Substitutions in a minibinder against Cas1

The target is the type II CRISPR-associated endonuclease Cas1 from an uncultured Chryseobacterium species.

Target sequence: MITRSIYIGNPAYLKLKDEQMKILCPETKSEKGSVPVEDLGLLMLDHFQITVSHQLIQKMMGSNVVVISCDAHHLPHGIMLPMYGHTEHSDRVKDQLEASEPLKKQLWKQTIECKIENQKEVLLRLGNYYEPMLDYQKNVKSGDITNMEGIAAQHYWKYLISLDFLRQRF

Starting binder sequence: SDEADERRKRNMQRAVELVGLLGLPAAELTPEERREALRQLREALQQAFPGDPARAEALFDWMLVIIRIIAASR

Folding the sequences together gives this model.
Amino acid sequence: MITRSIYIGNPAYLKLKDEQMKILCPETKSEKGSVPVEDLGLLMLDHFQITVSHQLIQKMMGSNVVVISCDAHHLPHGIMLPMYGHTEHSDRVKDQLEASEPLKKQLWKQTIECKIENQKEVLLRLGNYYEPMLDYQKNVKSGDITNMEGIAAQHYWKYLISLDFLRQRF
Amino acid sequence: SDEADERRKRNMQRAVELVGLLGLPAAELTPEERREALRQLREALQQAFPGDPARAEALFDWMLVIIRIIAASR
């Protein structure tokens, strides 16, 4: 079974015809592409000039398609899921959203650890004082409750200018 | 600019394909394939925002939430 995951990052009119999602250029009305809705699994919409017909939305929801809408900063902002006929489905999604807070905090922890690692590598390659960054990285907690991101950034900016520059004054 | 915008769009397209692979039940991945797909997702997001690794990682966190929601919706 073929399942398509499609990202739309340009202005487009999205319409239903012959069981297919038609992707049209808004200016010329010419067809840029066509995807059978039954083959579609995920659709991400990342432009404020995208128009989606309700007929297409109805077909996508009937075909179990997940639709994601992004904000002006290109971050996911809303999600449209099929909800018909499945109380268990709605309960499962609610459970996953509620469970996501611990996962979100753990993944944010990993994000901060990577940021600190990158900052440390910059200092290391410049021959600057990097060693405290190792301790900051090690001490990152879930949700960054110790503010290691802030502490590491302060050290990073302080020592981004090499000690050789400072030594030139003494 | 236009070049940075096109790079973001290409890498976001790749990221969305990987989110679908990771979250849709038709793709049965081994643990090794899942780890590699997650690594590639992180890399695509980093390449979409090459001067902003913190943003790329925040977006990676959101993509993991989306993967779980997609998986639960099936």

Every structure here is computed rather than measured, as is every verdict on whether a substitution strengthens, weakens or maintains binding.

Round 1 makes A54G in the binder's third helix, where the alanine has no lasting contact with Cas1. Predicted affinity is about the same, so the starting design remains the running best. The glycine finds no partner either, although the pose shifts and binder R74 loses its hydrogen bond to the backbone of target N64.

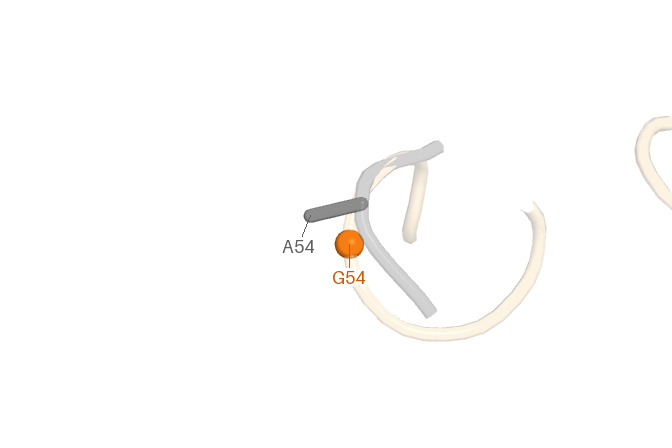
A54G, with the old binder laid onto the new pose; old side chains are gray, new ones orange and target residues blue, though none is near enough to draw here. In every panel, a dashed line is a polar contact in that particular model; a bond that most other predictions lack is treated as absent in the text.

Round 2 tries D61G, removing a helix 3 aspartate that has no stable target contact. The substitution is predicted to be tolerated, but is not kept. Binder F49 now rests against target H74, while position 61 stays unengaged and seems to contribute little in this pose.

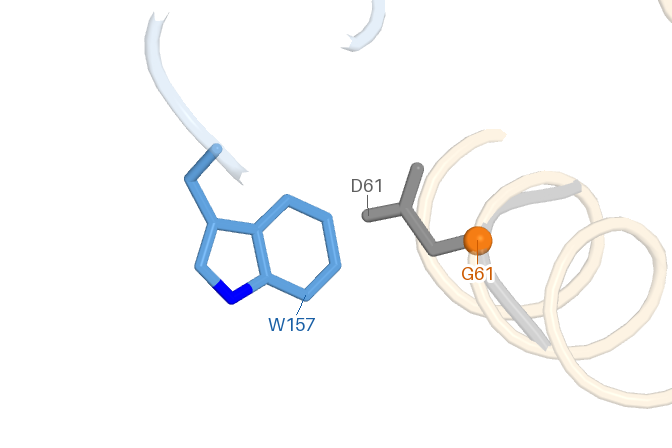
D61G beside target W157.

In round 3, D61E lengthens the same unengaged aspartate while preserving its charge. Computed binding holds level, and the running best stands. The glutamate makes no steady contact. Elsewhere, binder Q13 gains a hydrogen bond to the backbone of target S5 and binder F49 again meets target H74, without evident benefit.

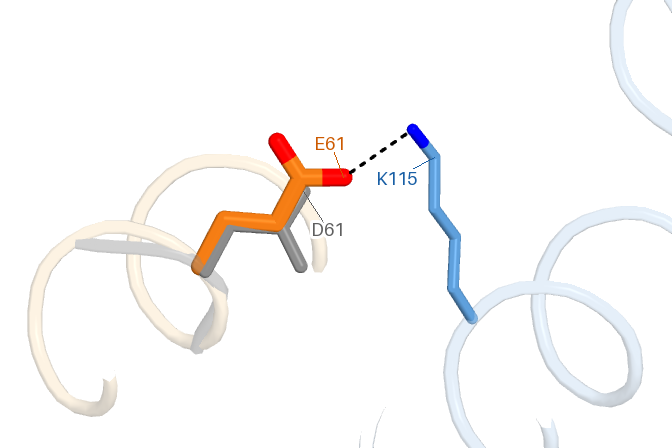
D61E near target K115.

Round 4 replaces that free aspartate with a large aromatic, D61W. The variant scores alongside the running best and is set aside. The tryptophan does pack against target K115, so simply reaching the target is apparently not enough.

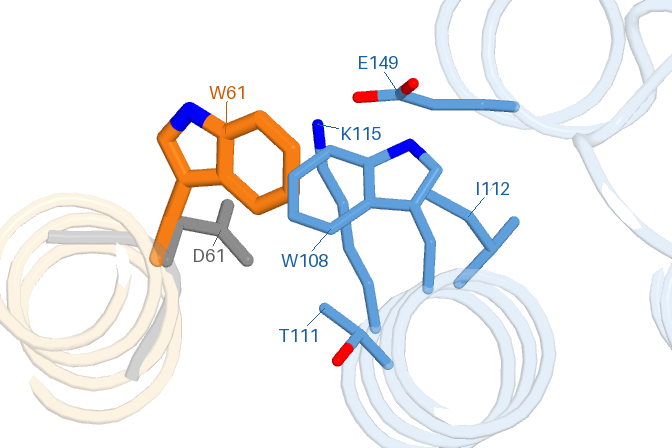
D61W with target W108, T111, I112, K115 and E149.

Round 5 moves next door with W62S, replacing a tryptophan that has no consistent contact with Cas1. Predicted affinity is higher, and this becomes the running best. The pose shifts, the serine sits against target P76, and binder F49 packs against target H74. The smaller side chain plausibly lets helix 3 settle more comfortably beside this target loop.

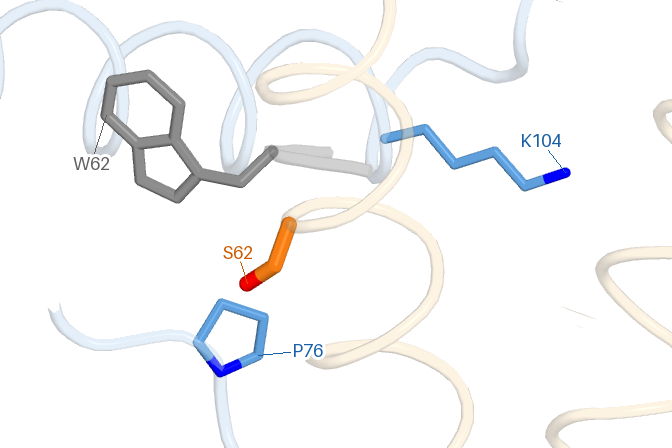
W62S with target P76 and K104.

Round 6 combines F49K+R55H+A72K. F49, in a binder loop, lies against target H74; in helix 3, R55 hydrogen-bonds to the backbone of target H73, and A72 has no regular partner. Computed binding goes down sharply, and the variant is dropped. The model cannot place it with confidence, so there are no new contacts to interpret. Disturbing the hold on the target's histidine pair is a reasonable suspicion, but no single substitution can be blamed.

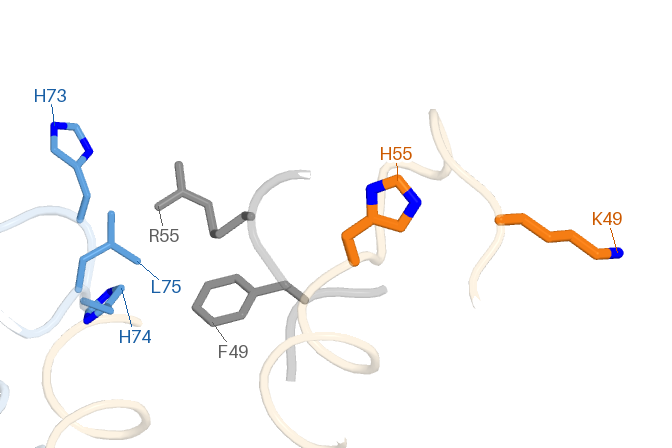
R55H and F49K laid onto the earlier pose, with target H73, H74 and L75.

Round 7 tests M12R in helix 1, where the methionine lies against target Y7. This variant is far less likely to bind, by the model, and is discarded. No reliable pose emerges. A flexible, nonpolar methionine suits an aromatic ring, and the likely trouble is the cost of burying a longer, charged side chain in its place.

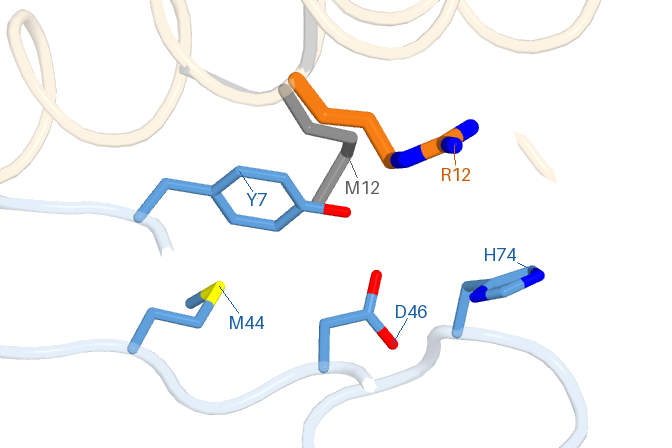
M12R laid onto the earlier pose, with target Y7, M44, D46 and H74.

Round 8 introduces A71L near the end of helix 3, where the alanine makes no sustained target contact. It is predicted to be advantageous and joins W62S in the running best. The leucine reaches target L107 as the pose shifts, while binder I70 leaves target L42. Added hydrophobic contact with the target helix probably helps, although the repositioning may also matter.

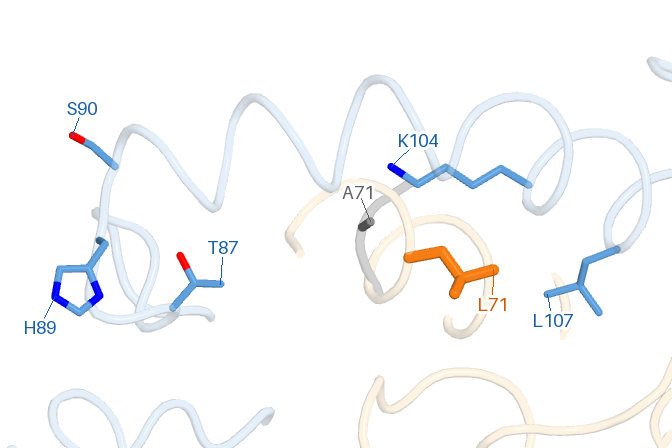
A71L with target T87, H89, S90, K104 and L107.

Round 9 exchanges two prolines, P25G+P53E. P25 in helix 1 has no steady partner, and P53 in helix 3 packs against target V122. The pair scores above the running best, and both are carried forward. The glycine stays unengaged, the glutamate only grazes V122, and binder L24 loses contact with target T3. These contacts do not explain the gain; relief of proline's backbone constraints at either site is one possibility.

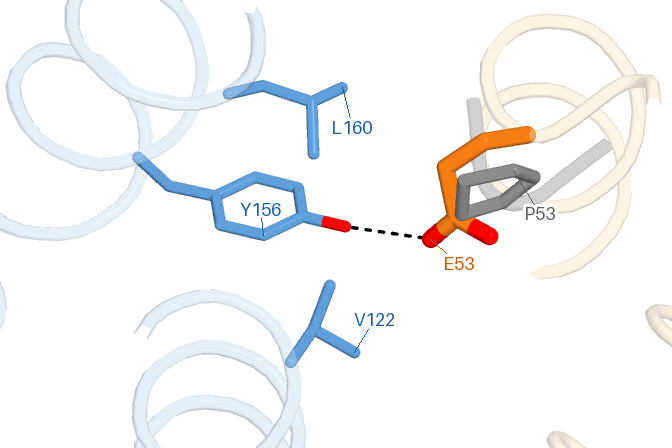
P53E with target V122, Y156 and L160.

Round 10 alters helix 2 with R34A+Q46R. Binder R34 lies along target L107 and Q110, while binder Q46 just brushes target R125. Predicted affinity is essentially unchanged, and the pair is not adopted. The alanine hardly reaches the old partners, and the new arginine finds no stable one. Fresh packing of binder L22, P31 and L64 against target L107, Q106 and C114, respectively, may offset what is lost.

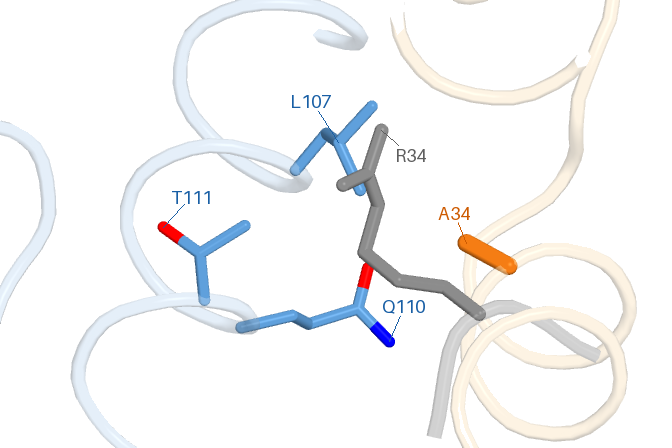
R34A with target L107, Q110 and T111.

Round 11 puts A54L+E57I into helix 3. A54 has no firm contact, whereas E57 hydrogen-bonds to target Q119 and leans on target Y156. Computed binding stays about where it was, as the running best does. The leucine skims target Y156 and L160, and the isoleucine packs against target V122, which suggests a roughly even trade of polar for nonpolar contact.

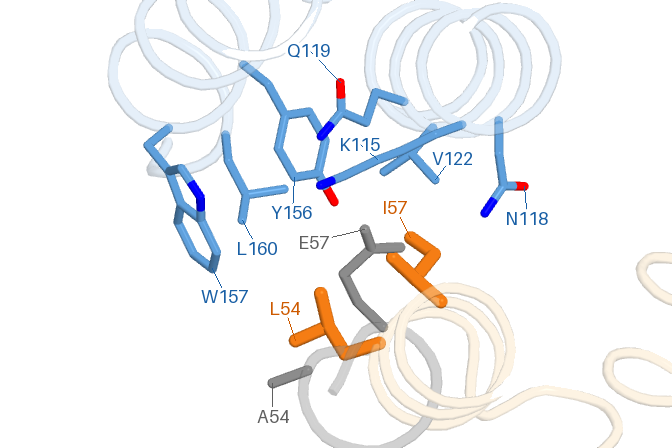
E57I and A54L with target residues including Q119, V122, Y156 and L160.

Round 12 brings R42K+Q46R+F49L. In helix 2, R42 rests on target N118 and Q46 lightly touches target R125; in the following loop, F49 sits against target H74. Computed binding goes up, and all three enter the running best. The lysine keeps the N118 contact and forms salt bridges with target E117 and E121. The arginine hydrogen-bonds to N118 and also pairs with E121, despite lying against the like-charged R125, while the leucine has no lasting contact. Charge pairing with this acidic patch is the likeliest explanation. Still, Q46R makes no such contacts in round 10, so its effect seems to depend on context, and the credit belongs to the set.

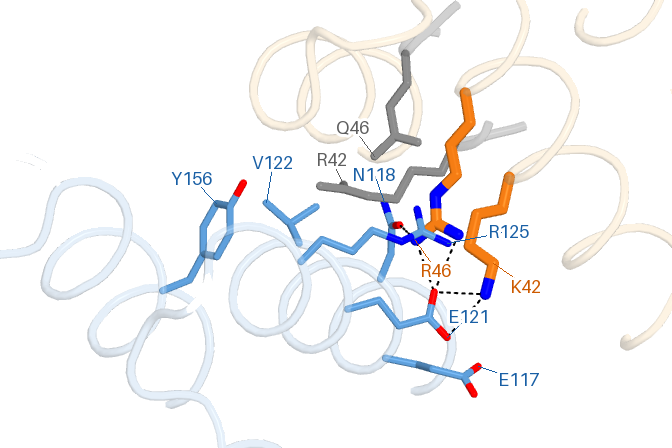
R42K and Q46R with target residues including E117, N118, E121 and R125.

Round 13 pairs K9S+R68M. K9 in helix 1 packs against target Y7 and hydrogen-bonds to target N10. R68 in helix 3 lies on target W108 and forms a salt bridge with target E149, close to the target's positive K115. Predicted affinity is much lower, and neither is kept. The serine scarcely reaches Y7 or N10, and the methionine retains only the W108 packing. Binder R8 also loses its hydrogen bond to Y7. The missing polar interactions probably account for the fall, though the two sites cannot be separated.

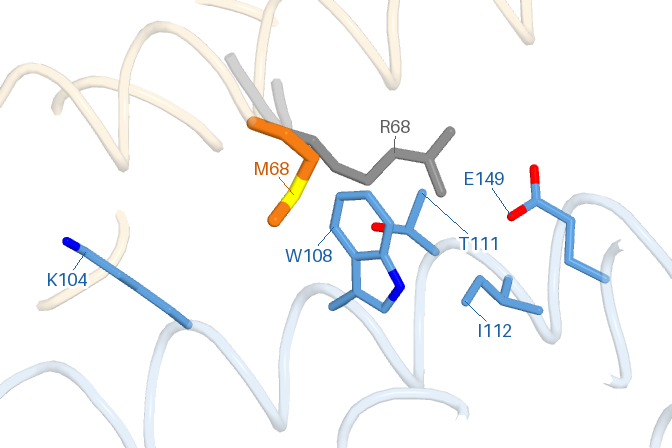
R68M with target K104, W108, T111, I112 and E149.

Round 14 makes A54Q+L64A in helix 3. A54 by now grazes target Y156 and L160, and L64 packs against target T111 and K115. The variant scores far below the running best and is dropped. The glutamine rests on L160, but the new alanine keeps only a glancing contact with T111, and several other contacts rearrange. Since position 54 accepts glycine and leucine in earlier rounds, losing the bulk of L64 is the more probable cause, though it is not tested alone.

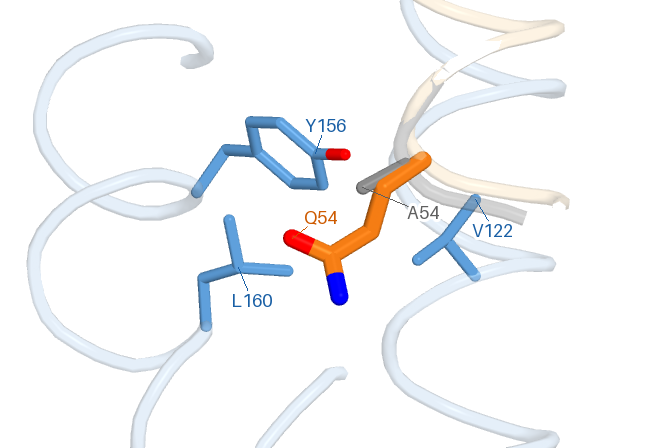
A54Q with target V122, Y156 and L160.

Round 15 tries A54S, at the same alanine on the fringe of target Y156 and L160. It is predicted to be tolerated without gain, so the running best is unchanged. The serine packs against L160, while binder K42 loses its salt bridge to target E117. The result fits a peripheral role for position 54.

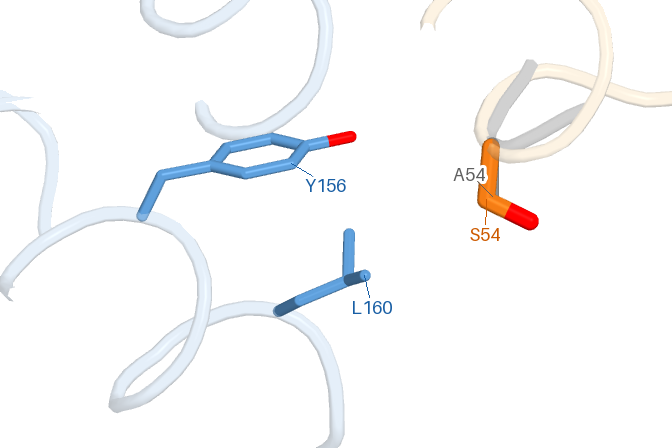
A54S with target Y156 and L160.

The best design overall is the one from round 12, carrying P25G+R42K+Q46R+F49L+P53E+W62S+A71L. Its predicted affinity is far higher than that of the start, and its interface is modelled with confidence.

Final binder sequence: SDEADERRKRNMQRAVELVGLLGLGAAELTPEERREALRQLKEALRQALPGDEARAEALFDSMLVIIRIILASR

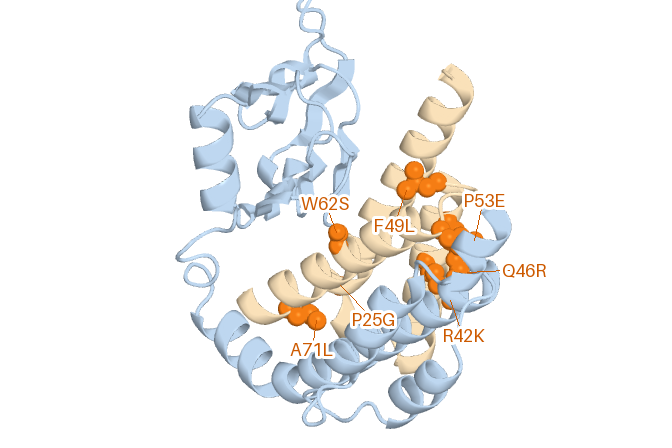
The final complex, with the target pale blue, the binder pale orange and the side chains that differ from the start as orange spheres.

The predictions favor a binder that covers both the target's strands and its neighboring helices. On binder helix 1, that means nonpolar side chains at M12, V16 and V19 over the patch formed by target Y7, L42 and M44. Long polar residues border them: binder R8 pairs with target D46, K9 reaches target N10, and Q13 hydrogen-bonds to the target's strand backbone. On helix 2, the model favors positive residues at 42 and 46 facing target E117 and E121.

On helix 3, it favors a small residue at 62 beside target P76, hydrophobic L59, M63, I66, I69 and I70 along the target's loop and strands, and leucines at 64 and 71 against the target helix bearing L107 and T111. Binder R55 and R68 supply polar links to the target's H73 backbone and E149. Binder positions 54 and 61 offer no predicted gain, although 61 is varied only in the starting design and ends up in a salt bridge with target K115.

The predictions argue against arginine at binder position 12 and tryptophan at 62. With less certainty about the individual residue, they also argue against shrinking binder L64, removing the polar ends of K9 and R68, or combining F49K, R55H and A72K.